# Fitting a nanobody to a pyridoxamine 5'-phosphate oxidase domain

How can one binder satisfy a site that mixes greasy helices, exposed backbone and charges of both signs? It has to cover nonpolar surface without leaving buried polar groups unpaired. Here a nanobody faces that problem on a pyridoxamine 5'-phosphate oxidase N-terminal domain-containing protein. All structures and binding effects come from computation, not measurement.

Target: MPITNSDFGQALDRIGQGKHVSLTTFRKSGRPVSTPVGSLVHDGTLYALTAPDTGKVKRIRNNPQITIAPCAMNGTVPPGAPTATGTARLLDETSTAQVQDLMERRFCMYRLVRLVDRVLHRERPLIAIAITG

Starting nanobody: QVQLVETGGGLVQPGGSLRLSCTASGFTFSDYRMHWVRQAPGKGLEWLSSINKSGTTTSYADSVKGRFTISRDNAKNTLYLQMNSLQPDDTAVYFCARDNYREPFLYFDYWGQGTQVTVSS

Here is the predicted structure of the unmutated complex.
Amino acid sequence: MPITNSDFGQALDRIGQGKHVSLTTFRKSGRPVSTPVGSLVHDGTLYALTAPDTGKVKRIRNNPQITIAPCAMNGTVPPGAPTATGTARLLDETSTAQVQDLMERRFCMYRLVRLVDRVLHRERPLIAIAITG
Amino acid sequence: QVQLVETGGGLVQPGGSLRLSCTASGFTFSDYRMHWVRQAPGKGLEWLSSINKSGTTTSYADSVKGRFTISRDNAKNTLYLQMNSLQPDDTAVYFCARDNYREPFLYFDYWGQGTQVTVSS
């Protein structure tokens, strides 16, 4: 049962103000796994970037339903924090590059990360996750 | 809780030397590449140096190459920056940073207080 865009968008006003969310994904058994991710809200969609070989990506491929809550960088969720349920989509390479460009424009720290990768001649495969209601 | 604490800054005359330390806690230090960055007054962040997990491979920005030496002691969870031939343009707050290959946003947002280095005659 999808949440309407306006309901999810209002939830994002409270959840997406910080730089990080706790992203809960689910194993095939239904067991939840929560991990912190860096995030950016753009046009009612929450975007995250992560390595494609992580467990959260595998879990999203199996079950795209997720929950999000605001968190600290270490993953700590404040008591009583708002939560939202949504659907996660793994984006293709072209769309992932667009998300990377958004993140680079919005966050000076991400610009530094990209500079360092270039200096070190380091490939950093990433996949973008788009989360909607 | 992941923590990085920088110490060893201070006031030094041009041509002087300082050694910075960064003590890590809350994670397995020896599993991570580490970096030094700085921020001069009114300027953006400048990457200075990087060291791999074992301490065997180092890289430097051109602005500090030959003058600064990065090292680490994994038994003490400590990262070091030896700074020689300091000049007024080196005046900045110095930060250490943990690399995160899979989750780039989790650790480059890590802002310890930093340690102030001031080079002035």

Numbering runs sequentially along each chain, without an antibody scheme. Mutations are always in the binder, and each variant is compared with the baseline, the best design so far.

## Tyr110Thr

In which direction does Tyr110Thr push predicted binding? It stays about level, and the baseline stands. This CDR3 tyrosine rests against target Met73, whereas threonine finds no lasting partner. Binder Phe108 picks up target Leu112, so the lost contact may be minor or compensated.

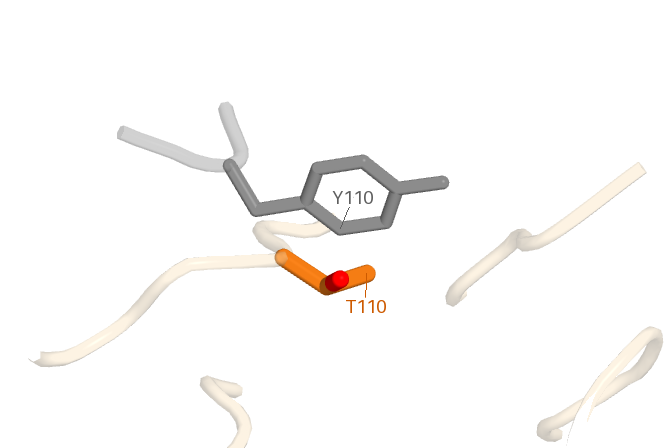
Tyr110Thr, with the old binder laid onto the new pose: old side chain gray, new orange, and no target residue (otherwise blue) near enough to draw. In every panel, a dashed line is a polar contact in that particular model; the description keeps to bonds found in a majority of the models.

## Pro104Ala/Phe105Val/Leu106Pro

Is Pro104Ala/Phe105Val/Leu106Pro an upgrade? No, it is a large predicted downgrade. The original CDR3 stretch covers target Pro36, Val37, Met103, Phe107 and Leu126, among others, while the variant cannot be placed reliably. Moving a proline may distort the loop, but no single mutation can be blamed.

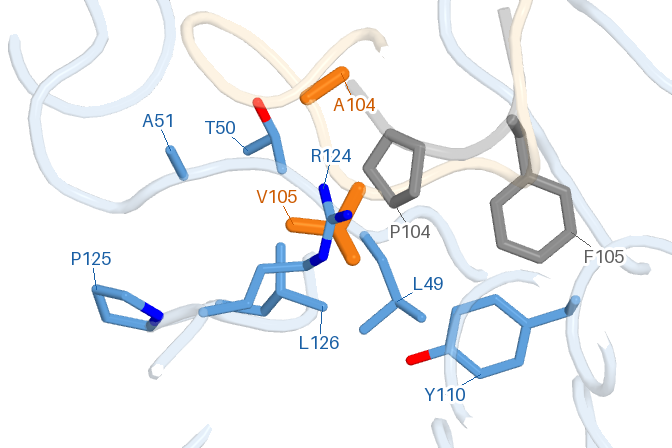
Phe105Val and Pro104Ala laid onto the earlier pose, near target Leu49, Tyr110, Arg124 and Leu126.

## Tyr107Met

What does Tyr107Met mean for binding? Predicted binding is enhanced, and this becomes the baseline. The CDR3 tyrosine only grazes target Met73, but methionine settles against target Val113, suggesting that a flexible nonpolar chain suits this helix face. Binder Phe108 also gains target Leu112, while binder Leu106 eases off target Pro36.

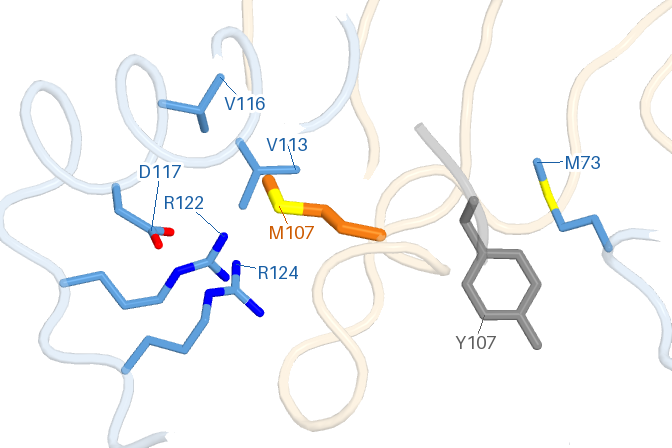
Tyr107Met beside target Met73, Val113 and Val116.

## Arg102Leu/Glu103Asp/Leu106Gln

Would Arg102Leu/Glu103Asp/Leu106Gln lose grip on the target? Yes, its grip is expected to loosen. Binder Arg102 and Glu103 form salt bridges with target Asp53 and Lys56, respectively. Both disappear: leucine has no charge, and aspartate is probably too short. The new glutamine does hydrogen-bond to the backbone of target Met73.

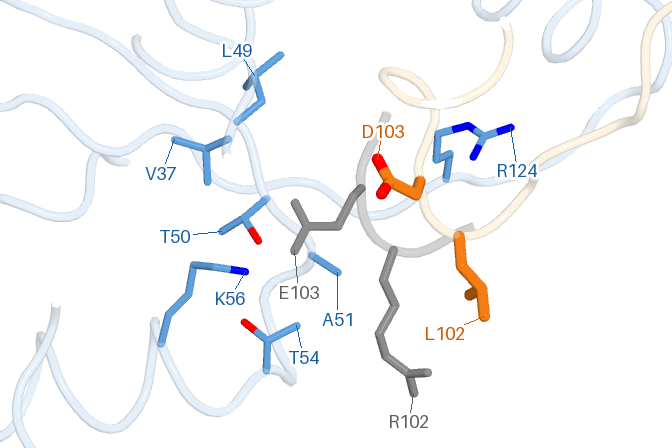
Arg102Leu and Glu103Asp near target Thr50, Ala51, Lys56 and Arg124.

## Asn100Arg/Tyr101Trp/Glu103Asp

Which way does Asn100Arg/Tyr101Trp/Glu103Asp move binding? Downward, by prediction. In CDR3, position 100 loses its backbone hydrogen bond to target Arg124, and tryptophan lacks tyrosine's bond to the backbone of target Glu123. Aspartate again misses target Thr50 and Lys56, suggesting that reach matters as well as charge.

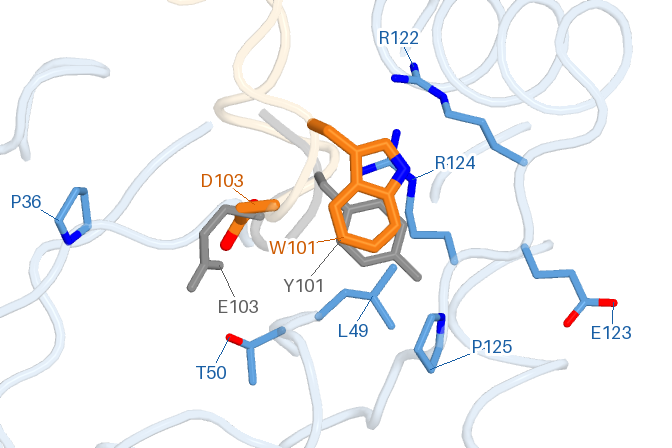
Tyr101Trp and Glu103Asp near target Thr50, Arg122, Glu123 and Arg124.

## Arg33Glu/Arg102Asp/Met107Gly

Does Arg33Glu/Arg102Asp/Met107Gly improve the design? No, predicted binding falls steeply. In CDR1, Glu33 turns a like-charge encounter with target Arg122 into a salt bridge. Binder Asp102 does the reverse at target Asp53, and glycine gives up most contact with target Val113. Repulsion between the aspartates is a plausible cost, though it is not isolated.

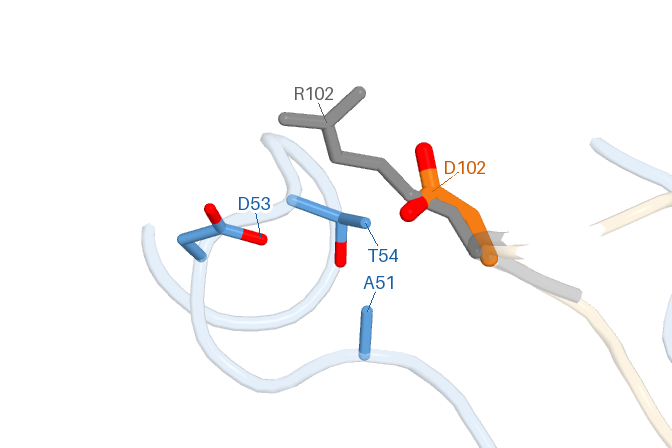
Arg102Asp beside target Ala51, Asp53 and Thr54.

## His35Ile/Ser59His/Met107Trp

What is the consequence of His35Ile/Ser59His/Met107Trp? Predicted binding is greatly reduced. Position 35 in CDR1 loses glancing contacts with target Val116 and Leu120, while His59 in CDR2 leans on that leucine. Tryptophan meets target Val113 as methionine does. These contacts do not explain so large a drop.

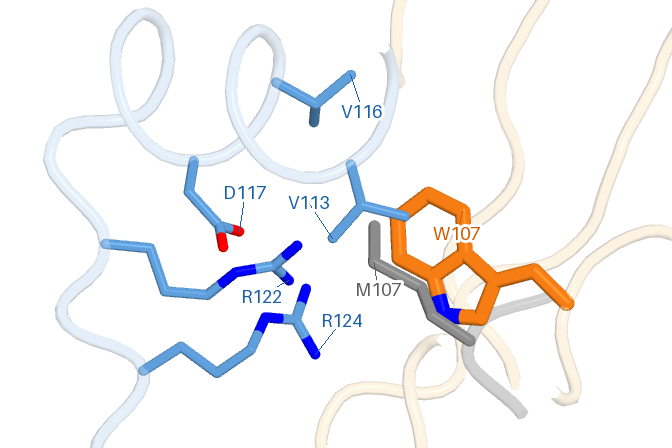
Met107Trp near target Val113, Val116 and Asp117.

## Ser50Phe/Tyr101Arg/Phe105Ile

Would Ser50Phe/Tyr101Arg/Phe105Ile loosen the nanobody's hold? Yes, the modelled hold is far weaker. Phe50 in CDR2 gains packing against target Leu120, but binder Arg101 brings positive charge beside target Arg122, which may repel it. Isoleucine keeps phenylalanine's nonpolar neighbors, although the backbone hydrogen bond to target His20 is gone.

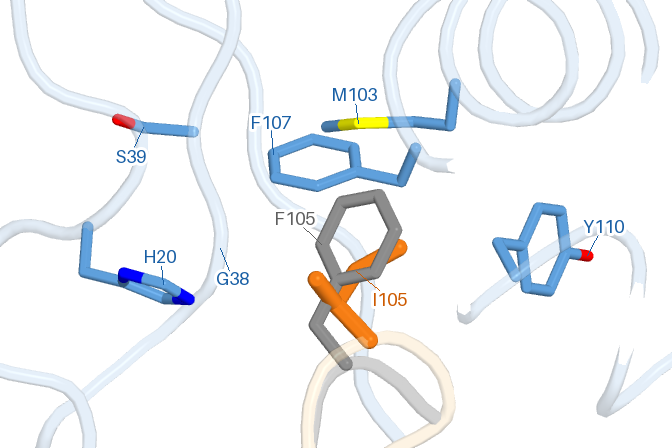
Phe105Ile among target His20, Gly38, Met103, Phe107 and Tyr110.

## Thr57Ser/Phe105Val/Met107Gly

In which direction does Thr57Ser/Phe105Val/Met107Gly push binding? Sharply upward in the prediction, and all three mutations enter the baseline. Valine occupies phenylalanine's pocket of target Gly38, Met103, Phe107 and Tyr110, adding target Leu49 but losing the bond to target His20. Glycine only brushes the target helix, and CDR2 position 57 has no stable contact either way.

Smaller side chains may let CDR3 seat better. However, Phe105Val and Met107Gly each also appear in a much poorer variant, so the credit belongs to the combination.

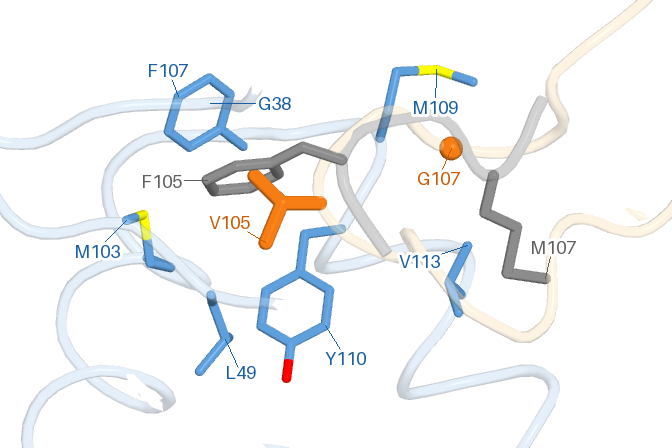
Phe105Val and Met107Gly among target Leu49, Met103, Phe107, Tyr110 and Val113.

## Arg102Asp/Val105Phe/Phe108Leu

Is Arg102Asp/Val105Phe/Phe108Leu an upgrade? No, it is a major computed downgrade. Binder position 102 loses its salt bridge and backbone pairing, and the restored phenylalanine does not settle into the pocket, although binder Leu108 meets target Leu112. Since phenylalanine fits there in earlier designs, its size alone is an unlikely explanation.

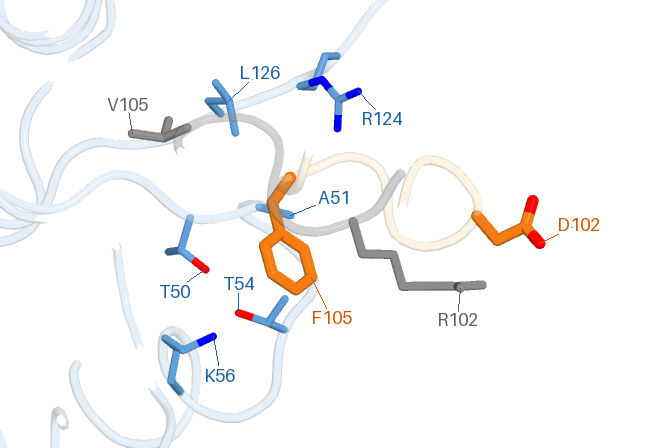
Val105Phe and Arg102Asp, with the old binder laid onto the new pose, near target Thr50, Ala51 and Arg124.

## Ser54Lys/Arg102Asp/Pro104Gly

How does Ser54Lys/Arg102Asp/Pro104Gly affect binding? It is predicted to be much reduced. CDR2 position 54 makes no lasting contact before or after. Binder Asp102 keeps the backbone bond to target Ala51 but faces negatively charged target Asp53. Glycine surrenders proline's packing against target Tyr110, Arg124 and Leu126, and probably slackens the loop.

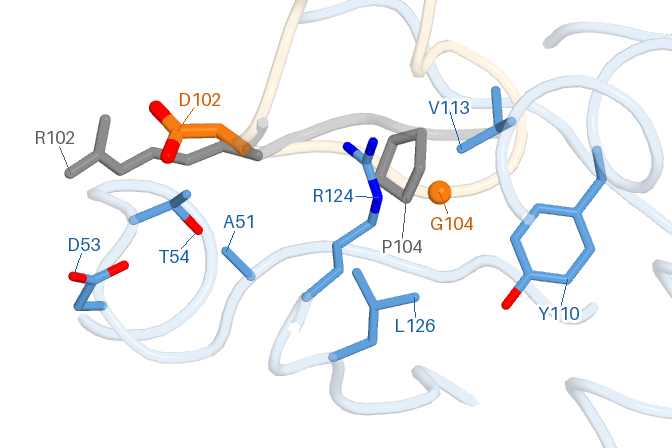
Arg102Asp and Pro104Gly near target Asp53, Tyr110, Arg124 and Leu126.

## Arg33Pro/Asn100Leu/Val105Gln

If Arg33Pro/Asn100Leu/Val105Gln were made, would it lose grip? Yes, a severe loss is expected. In the baseline, these positions touch target Leu120, Arg124 and the nonpolar pocket, respectively. The variant has no dependable placement, so explanations are tentative: proline may bend CDR1, and polar glutamine may be costly to bury.

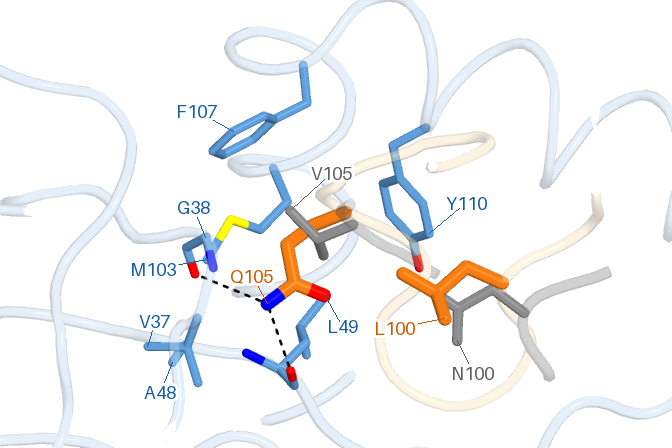
Val105Gln and Asn100Leu with target Leu49, Met103, Phe107 and Tyr110.

## Arg33Glu/Asp99Glu/Pro104Gly

Where does Arg33Glu/Asp99Glu/Pro104Gly send predicted binding? Far downward. Binder Glu33 gains a salt bridge to target Arg122 but leaves target Leu120. Binder Glu99 keeps aspartate's bridge to that arginine and adds target Arg124, while approaching negative target Asp117. Glycine again loses proline's packing, which may help outweigh the added charge pairs.

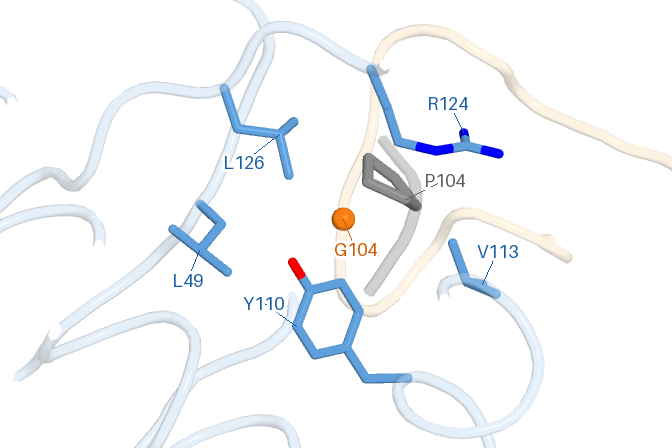
Pro104Gly near target Tyr110, Arg124 and Leu126.

## Arg102Asp/Pro104Gly/Val105Gln

Is Arg102Asp/Pro104Gly/Val105Gln a step up? No, it is a long step down in predicted binding, and the nanobody shifts. Binder positions 102 and 104 lose their partners, and position 105 trades the pocket for a backbone hydrogen bond to target Arg124. Changing charge, stiffness and polarity together appears to unseat the loop.

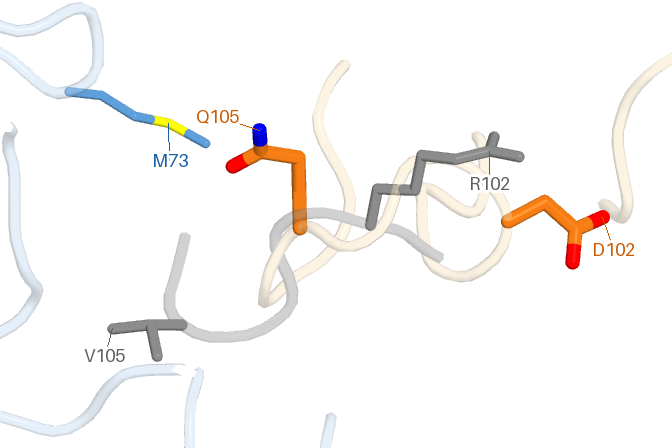
Val105Gln and Arg102Asp, with the old binder laid onto the new pose, and target Met73.

## Arg33Ile/Ser50Met/Pro104Phe

What does Arg33Ile/Ser50Met/Pro104Phe do to binding? Computed binding is greatly reduced. Binder Met50 gains packing on target Val116 and Leu120, while position 33 loses that leucine. The nanobody moves, and its Phe104 lies against target His20 and Pro36, away from proline's partners. The ring may be too bulky for the original niche.

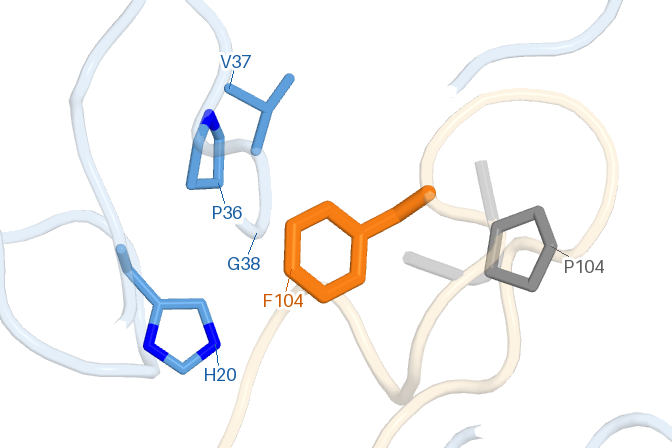
Pro104Phe, with the old binder laid onto the new pose, near target His20, Pro36, Val37 and Gly38.

## What does this target want from a binder?

The best design carries Thr57Ser/Phe105Val/Tyr107Gly relative to the start. It has a confidently modelled interface and is predicted to bind far better.

Final nanobody: QVQLVETGGGLVQPGGSLRLSCTASGFTFSDYRMHWVRQAPGKGLEWLSSINKSGTSTSYADSVKGRFTISRDNAKNTLYLQMNSLQPDDTAVYFCARDNYREPVLGFDYWGQGTQVTVSS

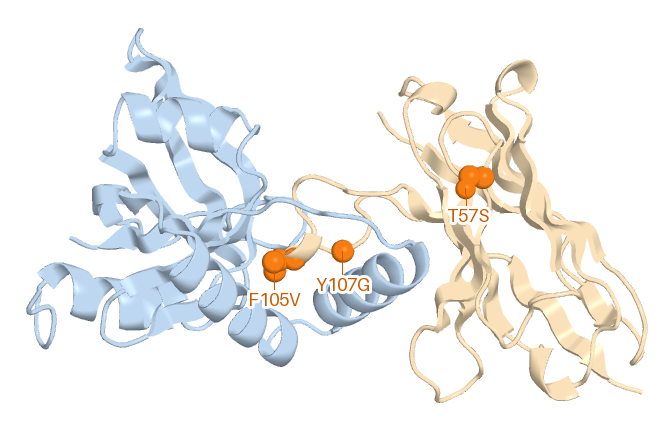
The final complex, with the target pale blue, the binder pale orange and side chains differing from the start as orange spheres.

The predictions favor an interface carried by CDR3, although most mutations come in groups, so individual preferences are inferred. On the polar side, binder Asp99, Arg102 and Glu103 pair with target Arg122, Asp53 and Lys56, respectively, with glutamate's length apparently useful at 103. Binder Asn100 and Tyr101 hydrogen-bond to the target loop around Arg124.

On the nonpolar side, the predictions favor rigid proline at binder position 104 and a hydrophobic residue at 105, best as valine alongside Gly107 and Ser57. Binder Leu106 covers target Pro36 and Val37, while framework Leu45, Trp47 and Trp111 cover the target helix from Met109 to Val119.

They disfavor variants with aspartate at binder position 102 or 103, glycine or a bulky ring at 104, or glutamine at 105. Extra salt bridges or packing elsewhere do not rescue predicted binding in variants that disturb this loop's fit.